# Shaping a minibinder against a Bacteroidota virulence protein

A tryptophan on a helix is the landmark of this site on the target, a virulence protein from Bacteroidota. Beside it lie a short loop and two arginines, and farther along, a group of strands.

Target sequence: MRASNNSKSKNSTDNHRSYFDWGRNMQVIRKGNGDIAMTESELVRFFDVSWRKLNYRLQTIIKSSNFHLNERGAGEEEIIKRGKTVSYLPLYPLPTIIALSFLLDSMEVHLFREYICERLQKPASVITPIFLLGNTNN

Starting binder, 75 residues: MARNYTKEERRRILSLFFTLAQVYEAMPEIKPSERFAAVFAAVEGKTSDDLTNEQLDALVAVFDADMEMQERADA

Computed backbone of the complex, before any changes:
Amino acid sequence: MRASNNSKSKNSTDNHRSYFDWGRNMQVIRKGNGDIAMTESELVRFFDVSWRKLNYRLQTIIKSSNFHLNERGAGEEEIIKRGKTVSYLPLYPLPTIIALSFLLDSMEVHLFREYICERLQKPASVITPIFLLGNTNN
Amino acid sequence: MARNYTKEERRRILSLFFTLAQVYEAMPEIKPSERFAAVFAAVEGKTSDDLTNEQLDALVAVFDADMEMQERADA
């Protein structure tokens, strides 16, 4: 039993990345069992904006020193044709997705911003038990 | 003449090409150009190392044309 098995940082063994989608009544839902990591095409569909607008805003975020495409942050998705990997597509992590949502303009983007802001502002209604657990999770 | 591409540039060009293909699949109301469809068929199943510099020039040209087409639709 060793913690020395550190070679599992790769993408393909983690097929259960999470992504946002729309549920009933335009509620934001999270699918998957991993960290948030979305492709550019998933973001186009989720935010319902043209790819040109989304790509332009992504390039803006990448050019700022706050986000670095070379690091990817969220890994890559393999494109497989005839059993062979022919390309890798970047995956974008939650901070990039949130930043992107403040640079776009659609109903879906508006609803996503409200969803995120509500989750960030919603405190525990009872401080004692939840706050003690919160101190352990930071 | 075709320009020379680094390994990183070749990977990036092919990645953008497949990203645009996925966008067209996700948004069926946006039709790819005939050139995009033809180039997609020609590069099917090839890695970035399998493409010639001339083919990479063609991919860049198709990408630029499709982006310009989308820009006019947005205006």

Every structure and outcome here comes from computational prediction, with no binding measured by experiment. Each round edits the working design, the best binder so far, and its edits carry forward only if the variant ranks higher.

## The strands and the tryptophan's surroundings

Problem: In round 1, what do F18->V and D74->T do?

Solution: The variant ranks lower, with no reliable pose. Binder F18, in helix 1, lies against target I79, V86 and S87, while D74, in helix 3, hydrogen-bonds to target S50 and pairs with R52. Valine has less reach and threonine no charge, so either edit could be responsible.

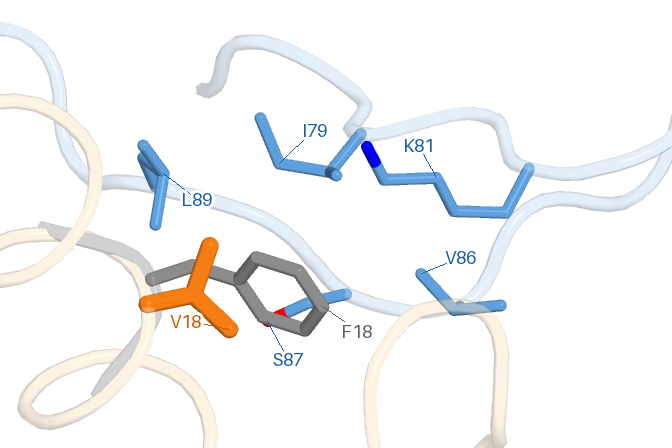
F18->V on the earlier pose near target I79, V86 and S87, with the old side chain gray, the new orange and target residues blue. Here and below, any dashes link polar atoms that lie close in one sampled model; the text goes by what most predictions agree on, which may be fewer bonds.

Problem: How do V23->I and E44->V fare in round 2?

Solution: The ranking hardly moves. In helix 1, isoleucine meets the same target S41, V44 and W51 as valine. Binder loop residue 44 gives up its salt bridge to target R82, which suggests that this pair is dispensable.

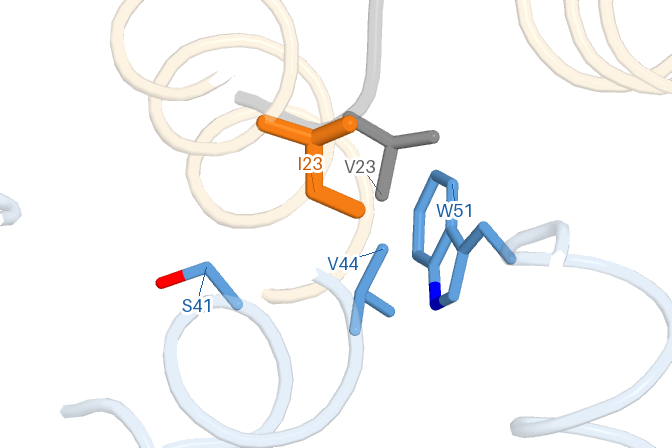
V23->I beside target S41, V44 and W51.

Problem: What comes of D74->M alone in round 3?

Solution: It is inferior by the score, and the binder cannot be placed with confidence. Methionine cannot reproduce aspartate's bonds to target S50 and R52, on which the starting design seems to depend.

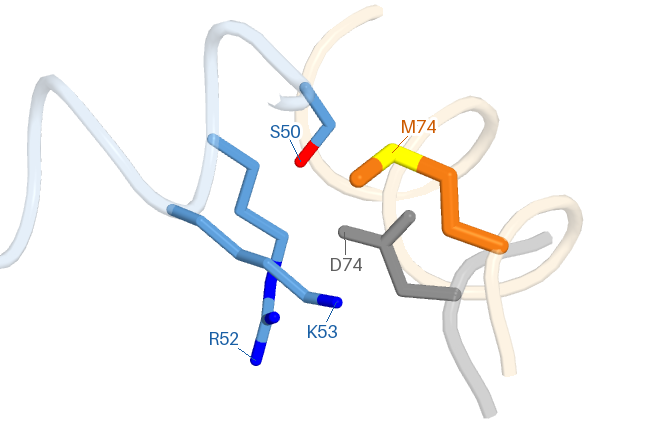
D74->M on the earlier pose, near target S50, R52 and K53.

Problem: Round 4 combines L20->I and K46->W. What follows?

Solution: This pair ranks lower, leaving the pose uncertain. Binder L20, in helix 1, rests on target W51, and loop residue K46 grazes target V86. Isoleucine's branching near the backbone may suit the helix poorly, or the new tryptophan may be too bulky.

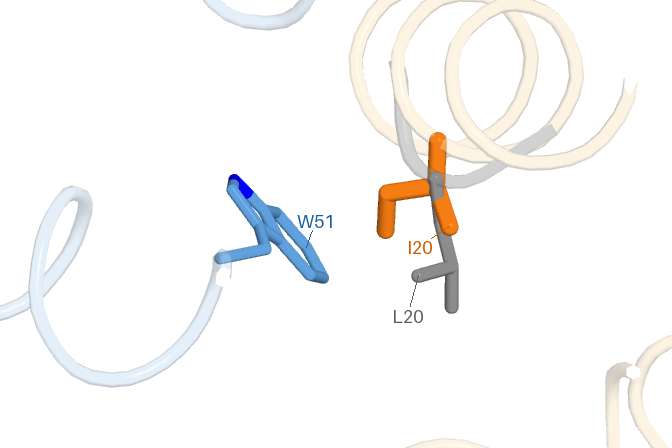
L20->I on the earlier pose, beside target W51.

Problem: Where do L20->A and Q22->E place the design in round 5?

Solution: It ranks higher, and both edits carry forward. Alanine, a good helix former, still touches target W51, though binder T19 no longer does. Also in helix 1, E22 keeps glutamine's hydrogen bond to target S41 and adds contact with L89. Either edit could supply the gain.

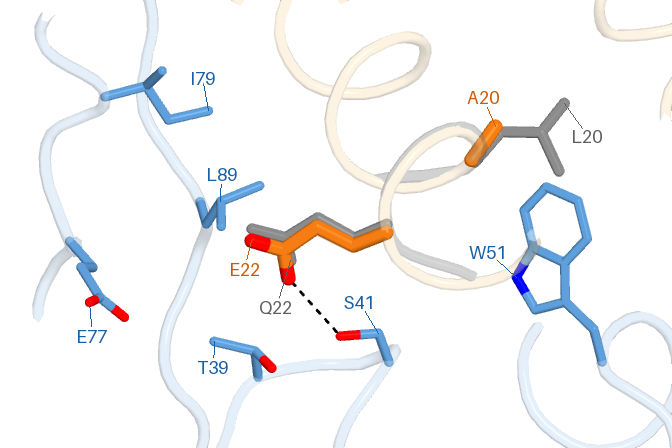
Q22->E and L20->A with target S41, W51 and L89.

Problem: How does D74->M behave on this background in round 6?

Solution: It ranks about level and is not kept. Aspartate here hydrogen-bonds to target S50 without the R52 salt bridge, while methionine lies against target V49 and S50. The exchange appears roughly even.

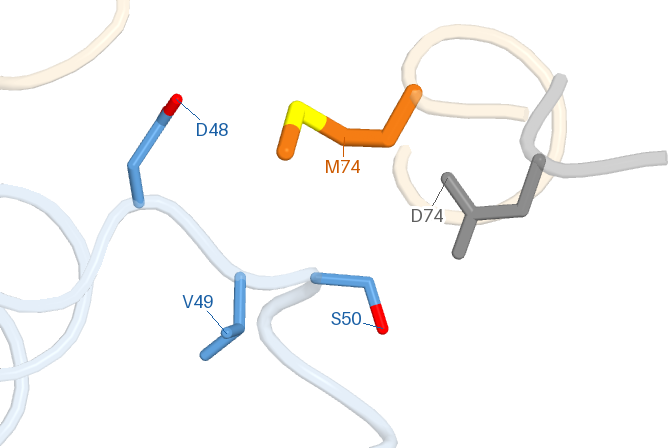
D74->M near target D48, V49 and S50, with the old binder laid onto the new pose.

Problem: What happens with V23->I and T47->D in round 7?

Solution: The variant is inferior by the score and has no dependable pose. Binder V23 contacts target S41, V44 and W51, and loop residue T47 contacts target K84 and V86. Since isoleucine is tolerated in round 2, a charge beside nonpolar V86 is the likelier cause, though the backgrounds differ.

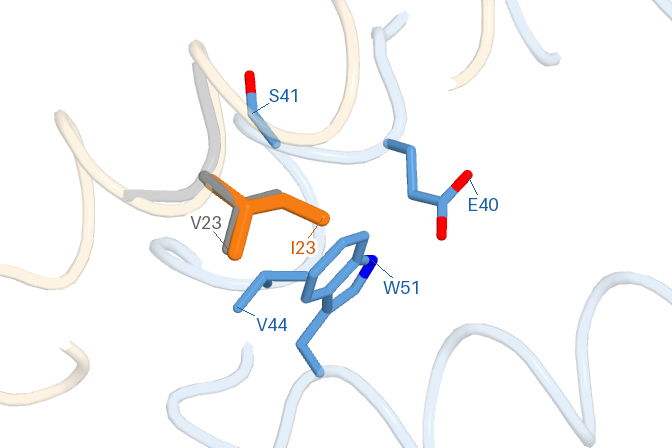
V23->I on the earlier pose, among target S41, V44 and W51.

## Helix 3 and the target's short loop

Problem: What is the effect of F63->I and E71->D in round 8?

Solution: The result is superior by the score and becomes the working design. In helix 3, I63 retains contact with target W51, while the shorter acid at 71 stays against target R52 and adds a hydrogen bond to S50. Binder L16 and T19 also reach W51, perhaps reflecting a closer fit around its ring, although binder E22 approaches the like-charged target E77.

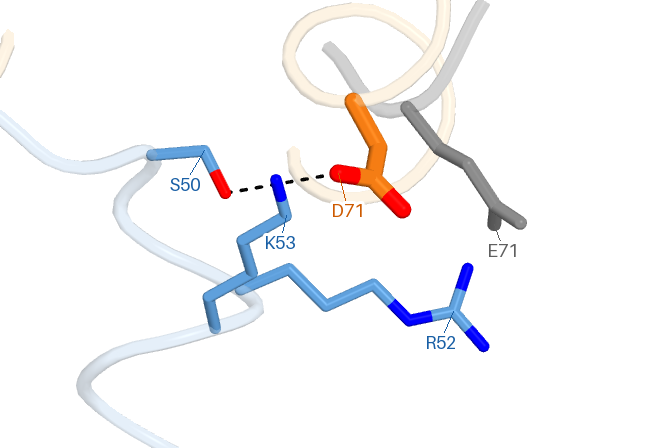
E71->D near target S50 and R52, with the old binder laid onto the new pose.

Problem: Round 9 brings E44->Y and D71->R. How do they compare?

Solution: They rank far lower, and no trustworthy pose emerges. Binder E44 only brushes target K81 and R82, whereas D71 bonds to target S50 and lies against R52. Repulsion between arginines is plausible, but the tyrosine may contribute too.

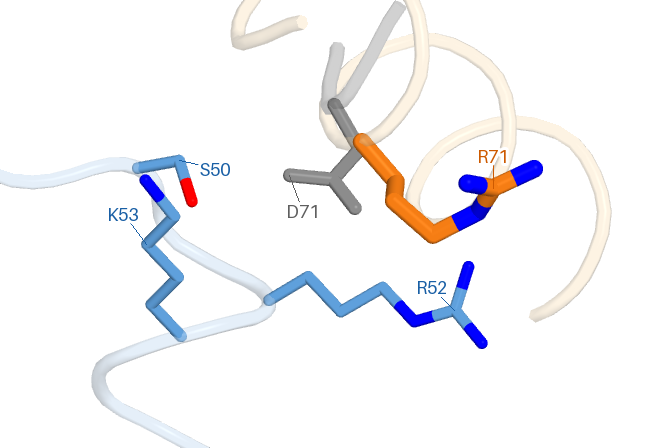
D71->R on the earlier pose, near target S50, R52 and K53.

Problem: What does D74->M do in round 10?

Solution: This time it ranks far higher and is kept. Aspartate by now merely rests against target S50, while methionine spans D48, V49 and S50. Binder M27 and E29 gain contacts with target R45, and binder D64 with target R52, although binder R11 leaves target E76 and Y88. The same edit has now lost, tied and won, possibly because aspartate becomes expendable as its polar bonds disappear and binder D71 takes over bonding to S50.

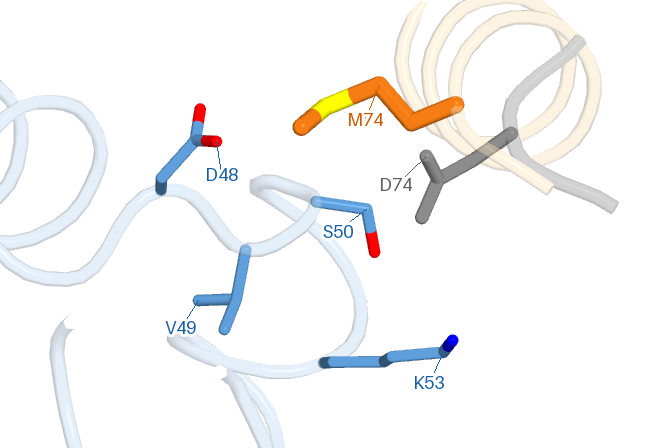
D74->M along target D48, V49 and S50.

## Around the target's arginines

Problem: How do M27->A and E68->D fare in round 11?

Solution: The design ranks lower. Binder loop residue 27 loses its contact with target R45, and binder E29 loses its salt bridge there. In helix 3, D68 turns a glancing contact with target R52 into a salt bridge, apparently too little compensation.

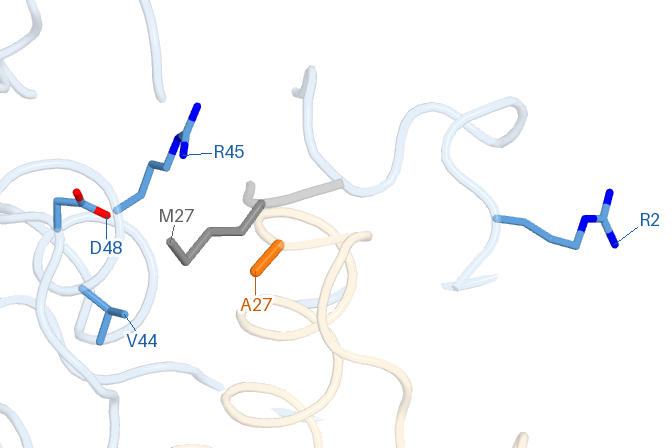
M27->A near target V44, R45 and D48.

Problem: What follows from M67->E and Q70->M in round 12?

Solution: The variant is far inferior by the score, with its pose unresolved. In helix 3, M67 lies across target W51, R52 and N55, while Q70 only skims W51. Replacing that nonpolar packing with a charge is the likelier problem, though neither edit is tested alone.

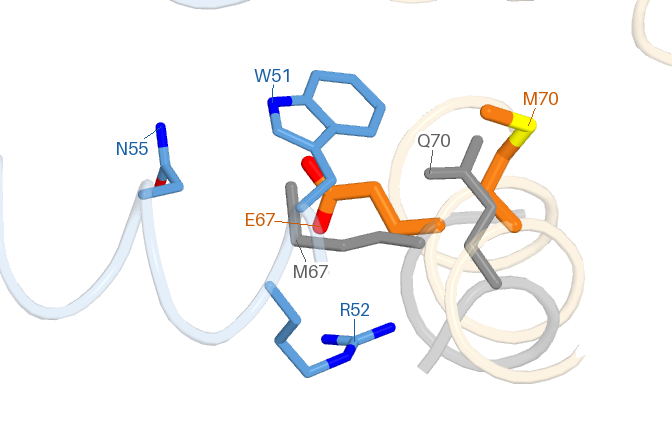
M67->E and Q70->M with target W51, R52 and N55.

Problem: Where do E29->Y and M74->W land in round 13?

Solution: They rank lower. Tryptophan covers the same target D48, V49 and S50 as methionine. In the binder's loop, tyrosine gives up the salt bridge to target R45 and scarcely reaches D48, which may account for the drop.

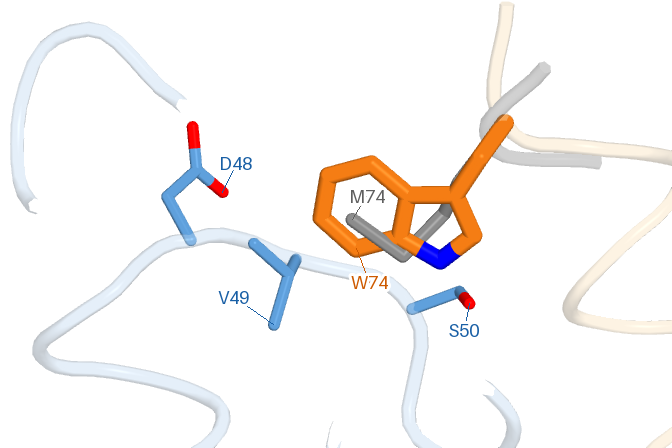
M74->W along target D48, V49 and S50.

Problem: Round 14 pairs M27->Q with F40->Y. What is the result?

Solution: The rank is essentially unchanged, so neither is kept. Glutamine leaves target R45 and only grazes V44 and V49, and binder E29 loses its salt bridge. In helix 2, tyrosine turns a faint contact with target K81 into a hydrogen bond, perhaps offsetting those losses.

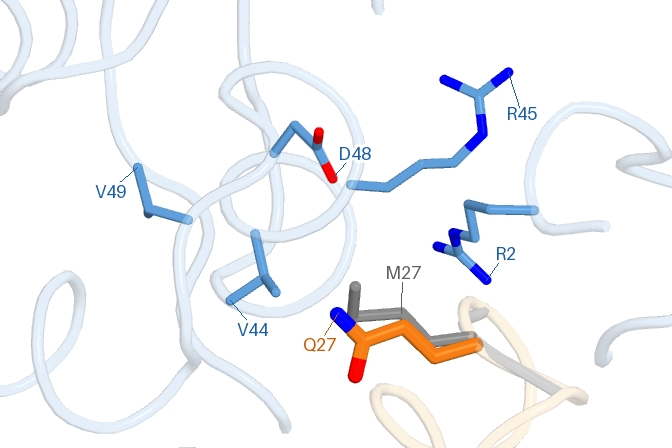
M27->Q near target V44, R45 and V49.

Problem: What about M27->F alone in round 15?

Solution: It is inferior by the score. Phenylalanine keeps contact with target R45 and adds V44, but binder E29 loses its salt bridge to R45 and binder M74 leaves target D48. The rigid ring may disturb its neighbours, though salt bridges form elsewhere and the contacts give no clear explanation.

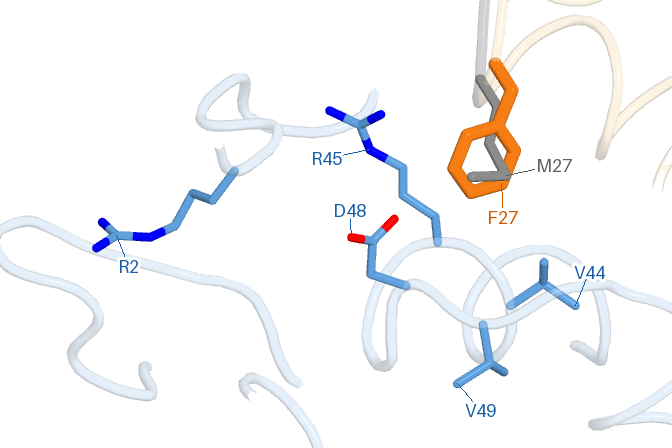
M27->F near target V44, R45 and D48.

## Helix 1 and the target's strands

Problem: How do F17->A and E22->Q compare in round 16?

Solution: They rank higher and join the working design. Binder position 17, in helix 1, has no lasting target contact before or after. Glutamine keeps the hydrogen bond to target S41 and adds one to E77, plausibly because an amide can donate to that acid. Binder F18 also gains target K81 and L89, and binder E44 pairs with K81. The credit cannot be divided between the edits.

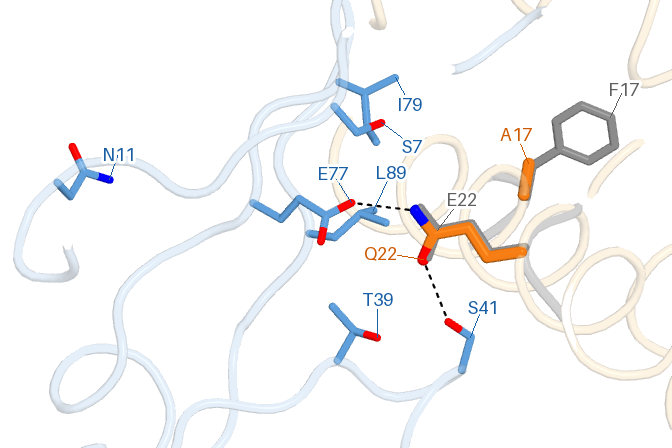
E22->Q and F17->A with target S41, E77 and L89.

Problem: What does Q22->R bring in round 17?

Solution: It ranks about the same, so glutamine stays. Arginine exchanges the hydrogen bonds to target S41 and E77 for a salt bridge with E77 and contact with L89, which binder F18 loses. The changes seem to cancel.

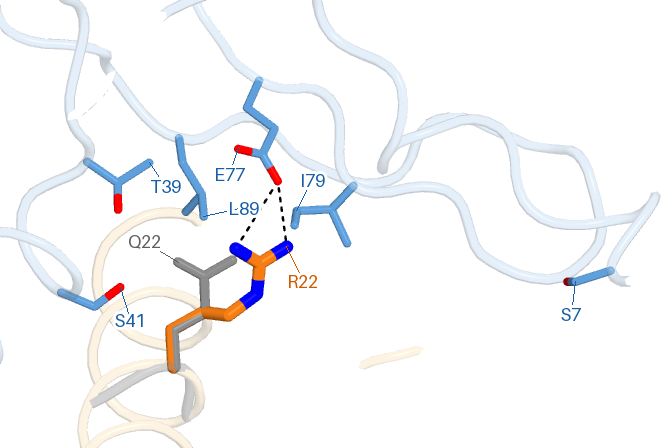
Q22->R among target S41, E77 and L89.

## The whole interface

The best design comes from round 16 and ranks far higher than the start. It carries F17->A, L20->A, F63->I, E71->D and D74->M, with position 22 back at glutamine.

Final sequence: MARNYTKEERRRILSLAFTAAQVYEAMPEIKPSERFAAVFAAVEGKTSDDLTNEQLDALVAVIDADMEMQDRAMA

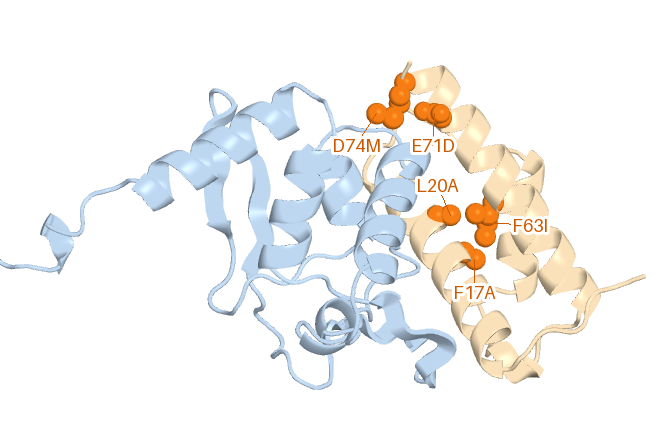
The final complex, with the target pale blue, the binder pale orange and side chains that differ from the start as orange spheres.

The predictions favor a largely nonpolar cradle for target W51, built from binder L16, T19, A20, V23, I63 and M67, with no need for an aromatic partner. On the strands, they favor the broad ring of binder F18, alongside a hydrogen bond from binder S15 to the backbone of target Y88. Binder position 22 suits glutamine or arginine, either able to engage target E77.

At the target's short loop, the favored arrangement is a short acid at binder 71 bonding to target S50, with methionine at binder 74 against V49 and S50. That methionine helps only where the aspartate it replaces no longer makes polar bonds. Methionine is also preferred to phenylalanine at binder 27.

The predictions caution against a positive charge at binder 71, an acid at 67 or 47, a smaller side chain at 18 and loss of the acid at 29, though each of these warnings rests on paired edits.